# Refining a minibinder against a lipocalin-like domain-containing protein

The target, a lipocalin-like domain-containing protein: MDRAKALLGQWKYAAITTDRAVDINGDGIVNIDLYNTQEMQQCLKDNITSFSERGENQKGSYSLNENSLPCSEDSEFTNVEQDNYELINDNSIIRFDNRNEMRIVEMTKERFVVDTDDVLGGKSVIVTITYVK

The starting minibinder, 89 residues long: QPLLTAEEVANIIKNEYNKAQGRIAISRVLIYVRVILEEDEDYYYFKVFEEDYALGEPEVEVMEVIIPKDLSEEEAKERVREYLEELSQ

Computed backbone of the complex, before any changes:
């Protein structure tokens, strides 16, 4: 499978988990599942992740945009996050200019899973994200 | 005449600000960095806010930056970093 071509397009979150339980919404309850619990607001879960090519010998474009359920009605731009990306290490890692890399755990045309390092709720964690088309 | 669009400059501001805050992966999308933009012929005027959707806290203005429209991407990054350096003092 050509992972560089499979990655292209728009993806939705389907799962977001951590390797250590965290409390990110401040309710005093820790969870390893962020997506299926109250740890994340629905407007954050509704965002769309996009990967696109720019052209020959250029880094790709990564964006995170608000969808039909925005977190704020008065947002100047729907773009939450924008970055440049490239695939490295035999197309097993998505490297960004401005954020931590994503390590590809599995990928098909309709689904991919990544790991990334982060700090959530004051803890260093590995976050596993599942994307679907 | 501008080398960068307002949205391109806004994204530079967001990236530089989040890096300065140590937000490196999903942590940077739980706290939105939002901007209010005004402009004239020569400048973009940004007011920059944080809104914490994890904790549900109200929007807080964190800085104001003025970016000349004729700056390159690297020049705009450096200008934003200068504003961020002043905040850290």

The site combined hydrophobic patches with acidic and polar groups. The binder's first helix lay along target F77, N79, Q82 and N98. Its short second helix met the target's acidic E81 and D118 and its nonpolar I16, L64, L120 and V127. The binder's first strand and a later loop covered the target surface around Q41, L44 and C71.

All structures and outcomes here are computed predictions, and none has been tested experimentally.

## 1. S27->E and V35->N

Once S27->E and V35->N were introduced, the predicted interaction weakened sharply. Binder S27, in the second helix, had hydrogen-bonded to target D118 through backbone and side chain, while binder V35 rested on target F77. The candidate could not be placed reliably. A glutamate facing an aspartate would plausibly repel it, although the polar N35 may also have hurt. The starting design was kept.

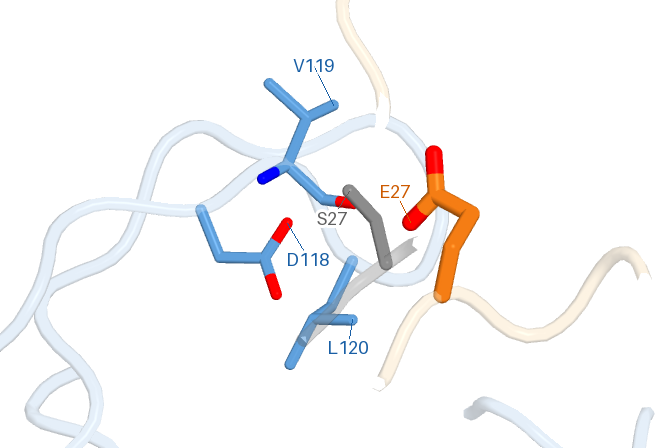
Binder S27->E near target D118, V119 and L120, with the old side chain gray, the new one orange and target residues blue. Throughout, dashed lines are the polar contacts of just the one model drawn; the discussion ignores those that don't recur across predictions.

## 2. I26->K and Y32->M

For I26->K with Y32->M, the model indicated greatly impaired binding. Binder I26 had nestled against target I16, L120 and V127, its backbone bonded to target D118; lysine only grazed D118 and V119. In the first strand, methionine preserved much of the tyrosine's packing but lost its hydrogen bond to target N47. Putting a charge against a hydrophobic patch was the likelier problem.

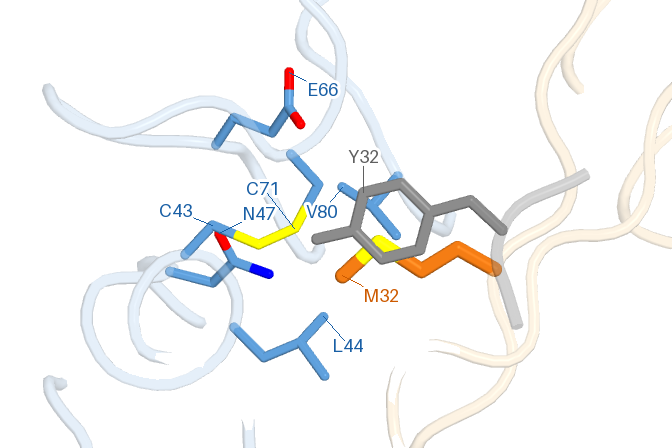
Binder Y32->M among target L44, N47, E66, C71 and V80.

## 3. N11->K and V29->D

In silico, affinity with N11->K and V29->D declined relative to the best design so far. Binder K11 touched target N79 without the asparagine's hydrogen bond. Binder D29 gained a salt bridge to target R99 but sat close to the acidic target E81, where valine had simply packed. Repulsion there, or the missing hydrogen bond, may have outweighed the new bridge.

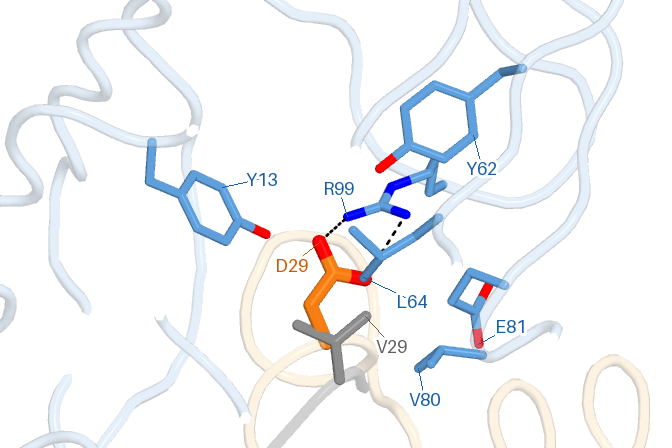
Binder V29->D near target L64, E81 and R99.

## 4. Y53->I and A54->L

With Y53->I and A54->L, binding was expected to be on par with the best design so far. In this binder loop, I53 reproduced the tyrosine's contacts with target Q41, L44 and C71, including the backbone hydrogen bond to Q41. Binder L54 reached beyond target I24 to N25 and L44. The added packing brought no evident benefit, and neither substitution was retained.

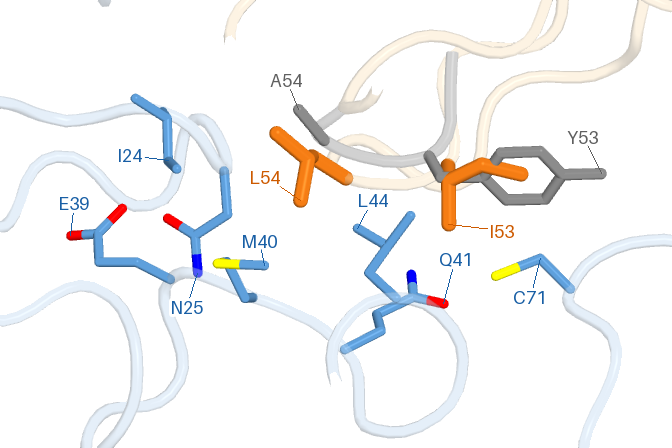
Binder Y53->I and A54->L beside target I24, N25, Q41, L44 and C71.

## 5. E16->S and I26->R

The predicted call on E16->S with I26->R was greatly reduced binding. No dependable complex emerged, leaving only the old contacts as evidence. Binder E16 had merely brushed target N98, whereas I26 occupied the hydrophobic patch around target L120. Together with the lysine candidate, this suggested that position 26 accommodates a positive charge poorly.

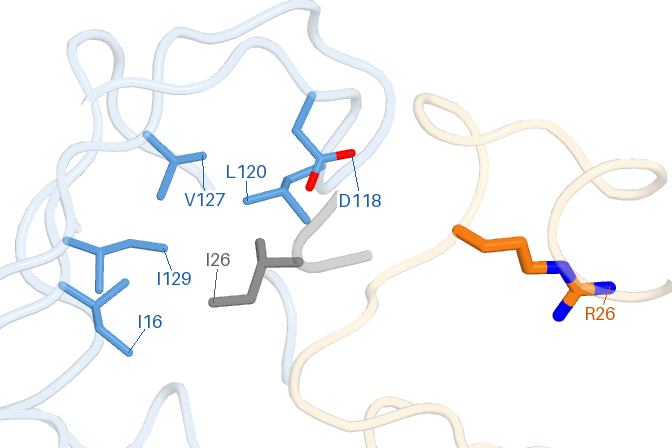
Binder I26->R, laid onto the earlier design's pose, near target I16, D118, L120 and V127.

## 6. Y32->R and Y53->F

Once Y32->R and Y53->F were introduced, the modelled interaction stayed about as strong. Binder R32 gave up the tyrosine's contacts with target L44, N47 and C71 but formed a salt bridge to target E66, perhaps an even trade. Binder F53 kept the contacts of Y53, suggesting that the hydroxyl was dispensable. The starting design remained in place.

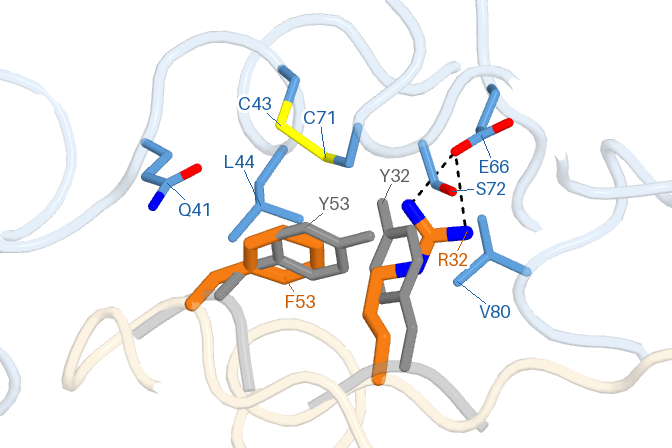
Binder Y32->R and Y53->F with target Q41, L44, E66, C71 and V80.

## 7. N15->H and Y53->F

Model output for N15->H with Y53->F showed impaired binding. Binder H15 kept the hydrogen bond to the target Q82 backbone but no longer leaned on target N98, and binder K19 lost its bond to N98. Binder F53 lost contact with target L44. Since the previous candidate had tolerated phenylalanine, the bulkier histidine in the first helix was the likelier cause.

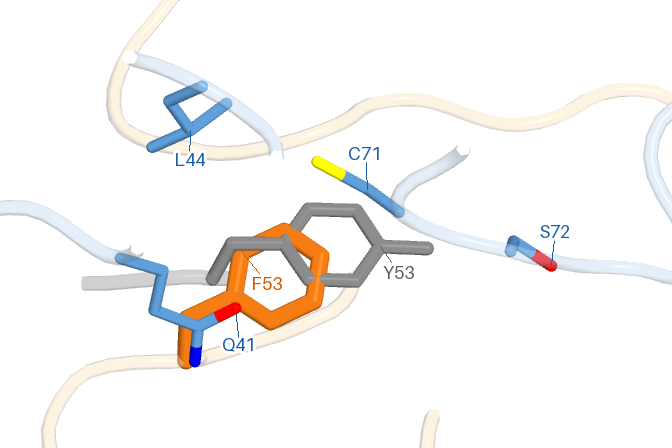
Binder Y53->F beside target Q41, L44, C71 and S72.

## 8. I26->Q and Y32->R

In silico, I26->Q with Y32->R roughly matched the best design so far and was not adopted. Binder Q26 left the isoleucine's hydrophobic partners, touched target I129 and hydrogen-bonded to target R99, while preserving the backbone bond to target D118. Binder R32 again paired with target E66. A neutral polar side chain thus seemed workable at position 26, where lysine and arginine had not.

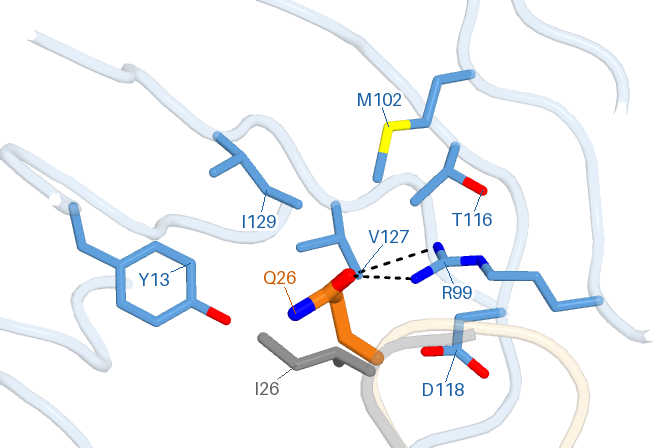
Binder I26->Q among target R99, D118, V127 and I129.

## 9. L30->F and Y53->S

For L30->F with Y53->S, expected binding was about level with the best design so far, which stayed unchanged. Binder F30 added target L34 to the leucine's partners, target I24 and M40. The small S53 lost some packing but still bonded to target Q41 through its backbone. That bond needs no particular side chain, which may explain why position 53 was so permissive.

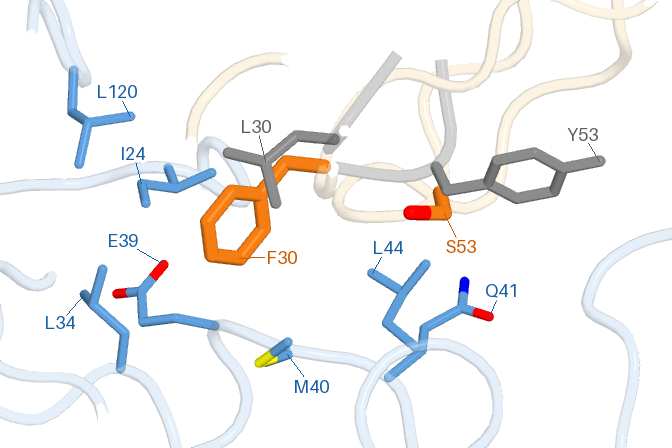
Binder L30->F and Y53->S near target I24, L34, M40, Q41 and L44.

## 10. A25->G and I36->K

The prediction for A25->G with I36->K was enhanced binding, and both substitutions were carried forward. Binder A25, just before the second helix, had rested on target D118; glycine only skimmed that region. Neither residue at binder position 36, in the first strand, touched the target consistently. These contacts did not explain the gain, although a lysine might complement this acidic target at a distance.

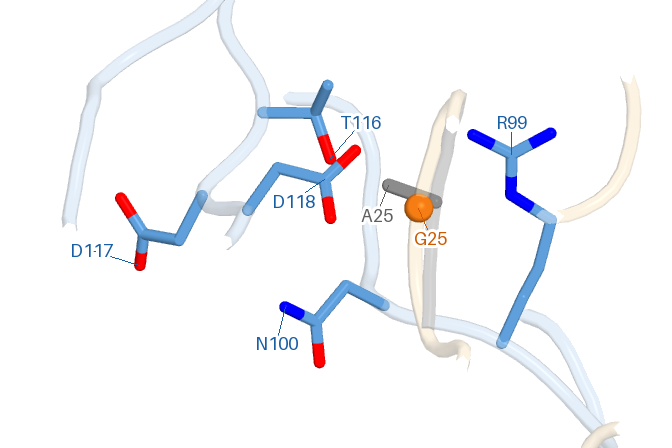
Binder A25->G near target R99, D117 and D118.

## 11. N11->D and N15->F

Once N11->D and N15->F were introduced, the predicted interaction became far weaker. These first-helix asparagines had hydrogen-bonded to target N79 and the target Q82 backbone, respectively. The candidate had no trustworthy pose. Neither aspartate nor phenylalanine offers a side-chain hydrogen-bond donor, so loss of this polar anchoring was a reasonable explanation.

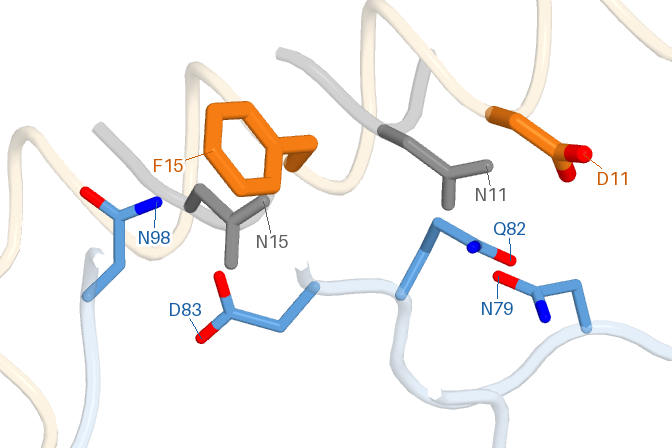
Binder N11->D and N15->F facing target N79, Q82, D83 and N98.

## 12. E51->Q and A54->G

For E51->Q with A54->G, the model returned essentially unaltered binding, and neither was kept. Binder E51, in the second strand, had scarcely reached target S72, and glutamine found no lasting partner. Binder G54 lost most of the alanine's contact with target I24, while neighbouring Y53 gained a hydrogen bond to the target C71 backbone. Both substituted positions appeared peripheral.

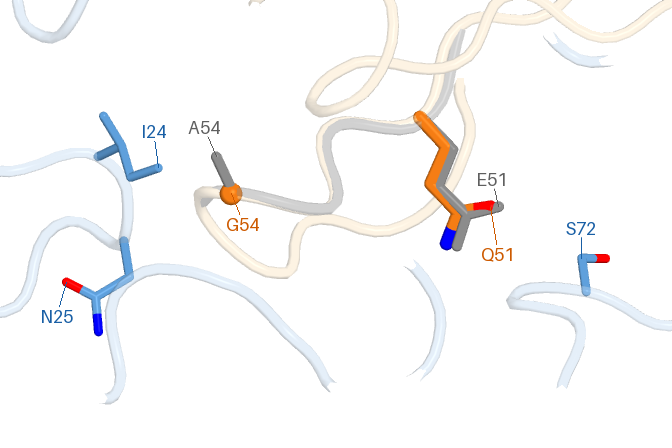
Binder E51->Q and A54->G with target I24, N25 and S72.

## 13. E7->R and N11->A

Computed affinity with E7->R and N11->A fell below that of the best design so far. Binder E7 had lain against the ring of target F77, which arginine hardly reached. Binder A11 still touched target Q82 but could not hydrogen-bond to target N79. Each replacement of N11 had now accompanied a decline, implicating its amide, though always alongside another substitution.

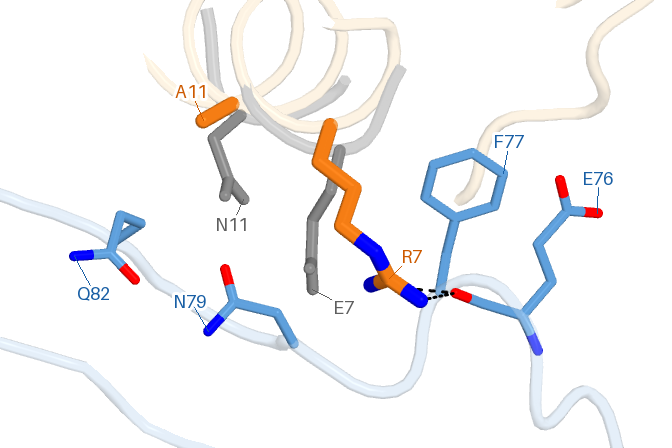
Binder E7->R and N11->A near target E76, F77, N79 and Q82.

## 14. Y32->Q and L37->V

With Y32->Q and L37->V, binding was expected to be stronger than that of the best design so far, and both were adopted. Binder Q32 retained only target V80 among the tyrosine's partners, while V37 touched target E76 as leucine had. Binder V29 shifted from target V80 and E81 toward L44. The contacts offered no clear reason for the improvement, but the aromatic ring was evidently not required.

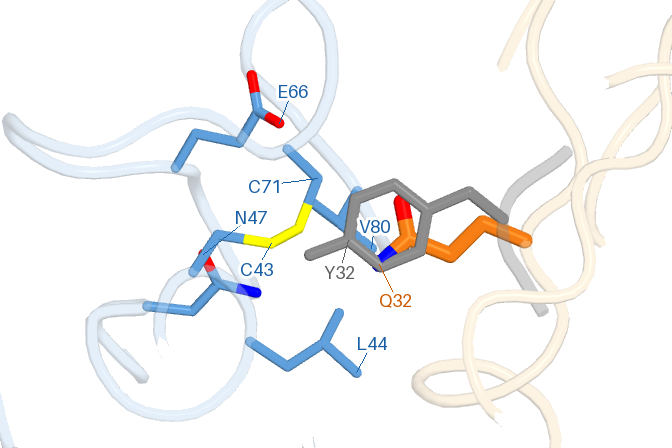
Binder Y32->Q among target L44, N47, E66, C71 and V80.

## 15. G25->A and A54->G

The predicted call on G25->A with A54->G was little effect on binding. The restored binder A25 sat against target T116 and D118, while G54 again loosened contact with target I24. G25 and A54 stayed. Because restoring alanine carried no apparent cost, K36 may have mattered more in candidate 10, although neither substitution was tested alone.

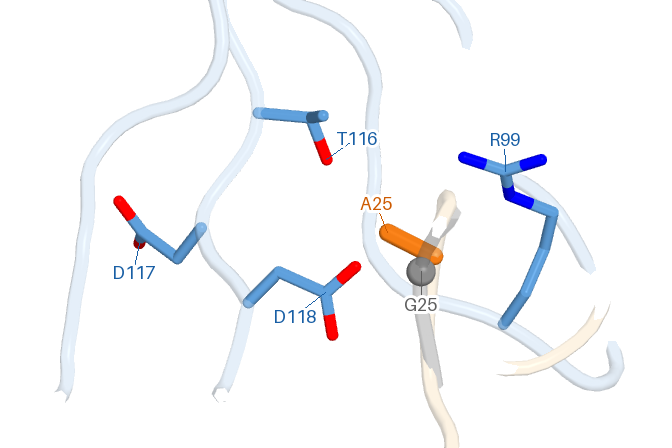
Binder G25->A beside target R99, T116, D117 and D118.

## 16. A10->M and K19->Y

Once A10->M and K19->Y were introduced, the modelled interaction weakened. Binder A10 had fitted against target F77, and K19 had hydrogen-bonded to target N98; neither replacement held a stable contact. Binder E7 and V35 also left F77, and N11 lost its bond to target N79. The bulkier side chains may have unseated the first helix.

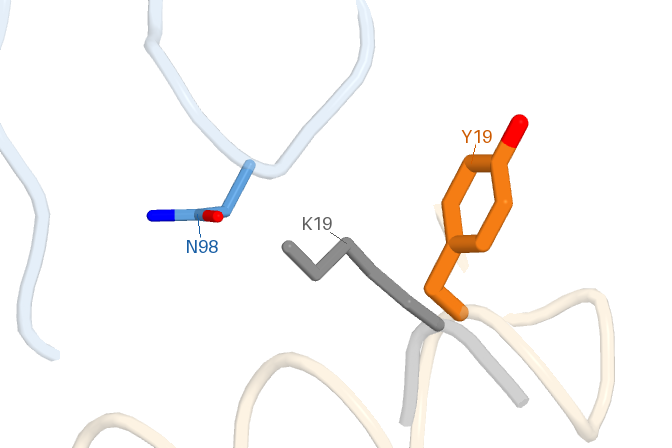
Binder K19->Y next to target N98.

## 17. I24->K and L55->K

Model output for I24->K with L55->K showed improved binding, and both were kept. Binder K24 preserved the isoleucine's packing and backbone-to-backbone hydrogen bond with target N100. In the other loop, K55 settled against target N25, which leucine had only brushed. Neither lysine formed a salt bridge, so broad attraction to the acidic target was a possible, unproven explanation.

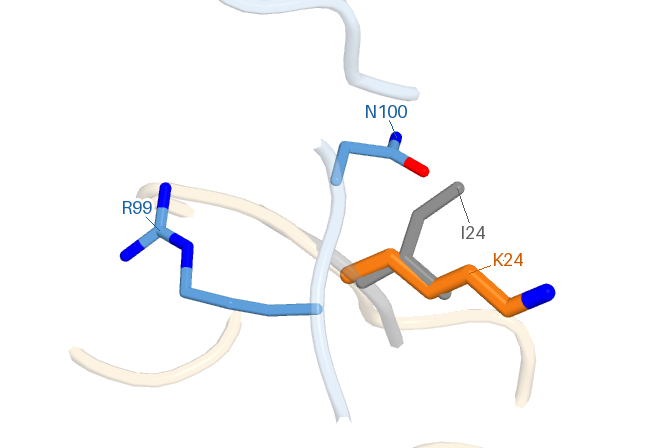
Binder I24->K beside target R99 and N100.

## The resulting design

Candidate 17 was the overall best, with predicted binding far better than the starting design's. It carried I24->K, A25->G, Y32->Q, I36->K, L37->V and L55->K. In its confidently modelled interface, binder K36 formed a salt bridge with target D74.

Its sequence: QPLLTAEEVANIIKNEYNKAQGRKGISRVLIQVRVKVEEDEDYYYFKVFEEDYAKGEPEVEVMEVIIPKDLSEEEAKERVREYLEELSQ

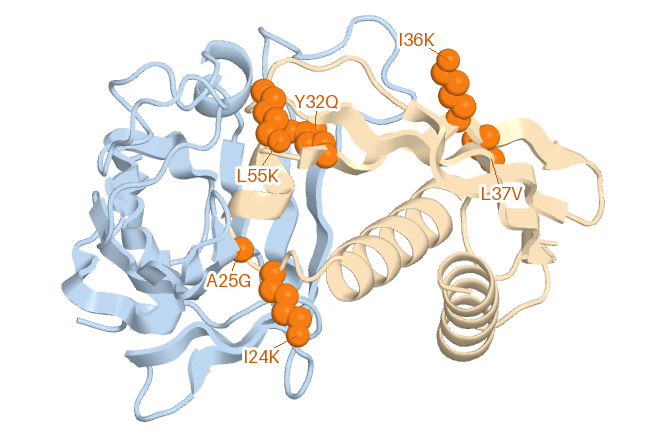
The final complex, with the target pale blue, the binder pale orange and side chains that differ from the start as orange spheres.

## What this target wants from a binder

The predictions favor keeping the binder's first helix intact: asparagines at 11 and 15 for target N79 and Q82, K19 for target N98, and E7 and a small A10 against target F77. In the second helix, they favor a small hydrogen-bond donor at 27 for target D118, an uncharged residue such as isoleucine or glutamine at 26, and a nonpolar one at 29. Binder R28 paired with target E81 but was never varied.

Binder positions 24 and 53 hydrogen-bonded through their backbones and allowed different side chains, while 32 did not need an aromatic ring and 54 tolerated both glycine and leucine. Lysines at 24, 36 and 55 accompanied predicted gains, as did Q32 with V37.

The predictions argue against positive charge at binder position 26, acids at 27 or 29 beside the target's carboxylates, and extra bulk on the first helix's contact face. Because substitutions came in pairs, each of these preferences remains an inference.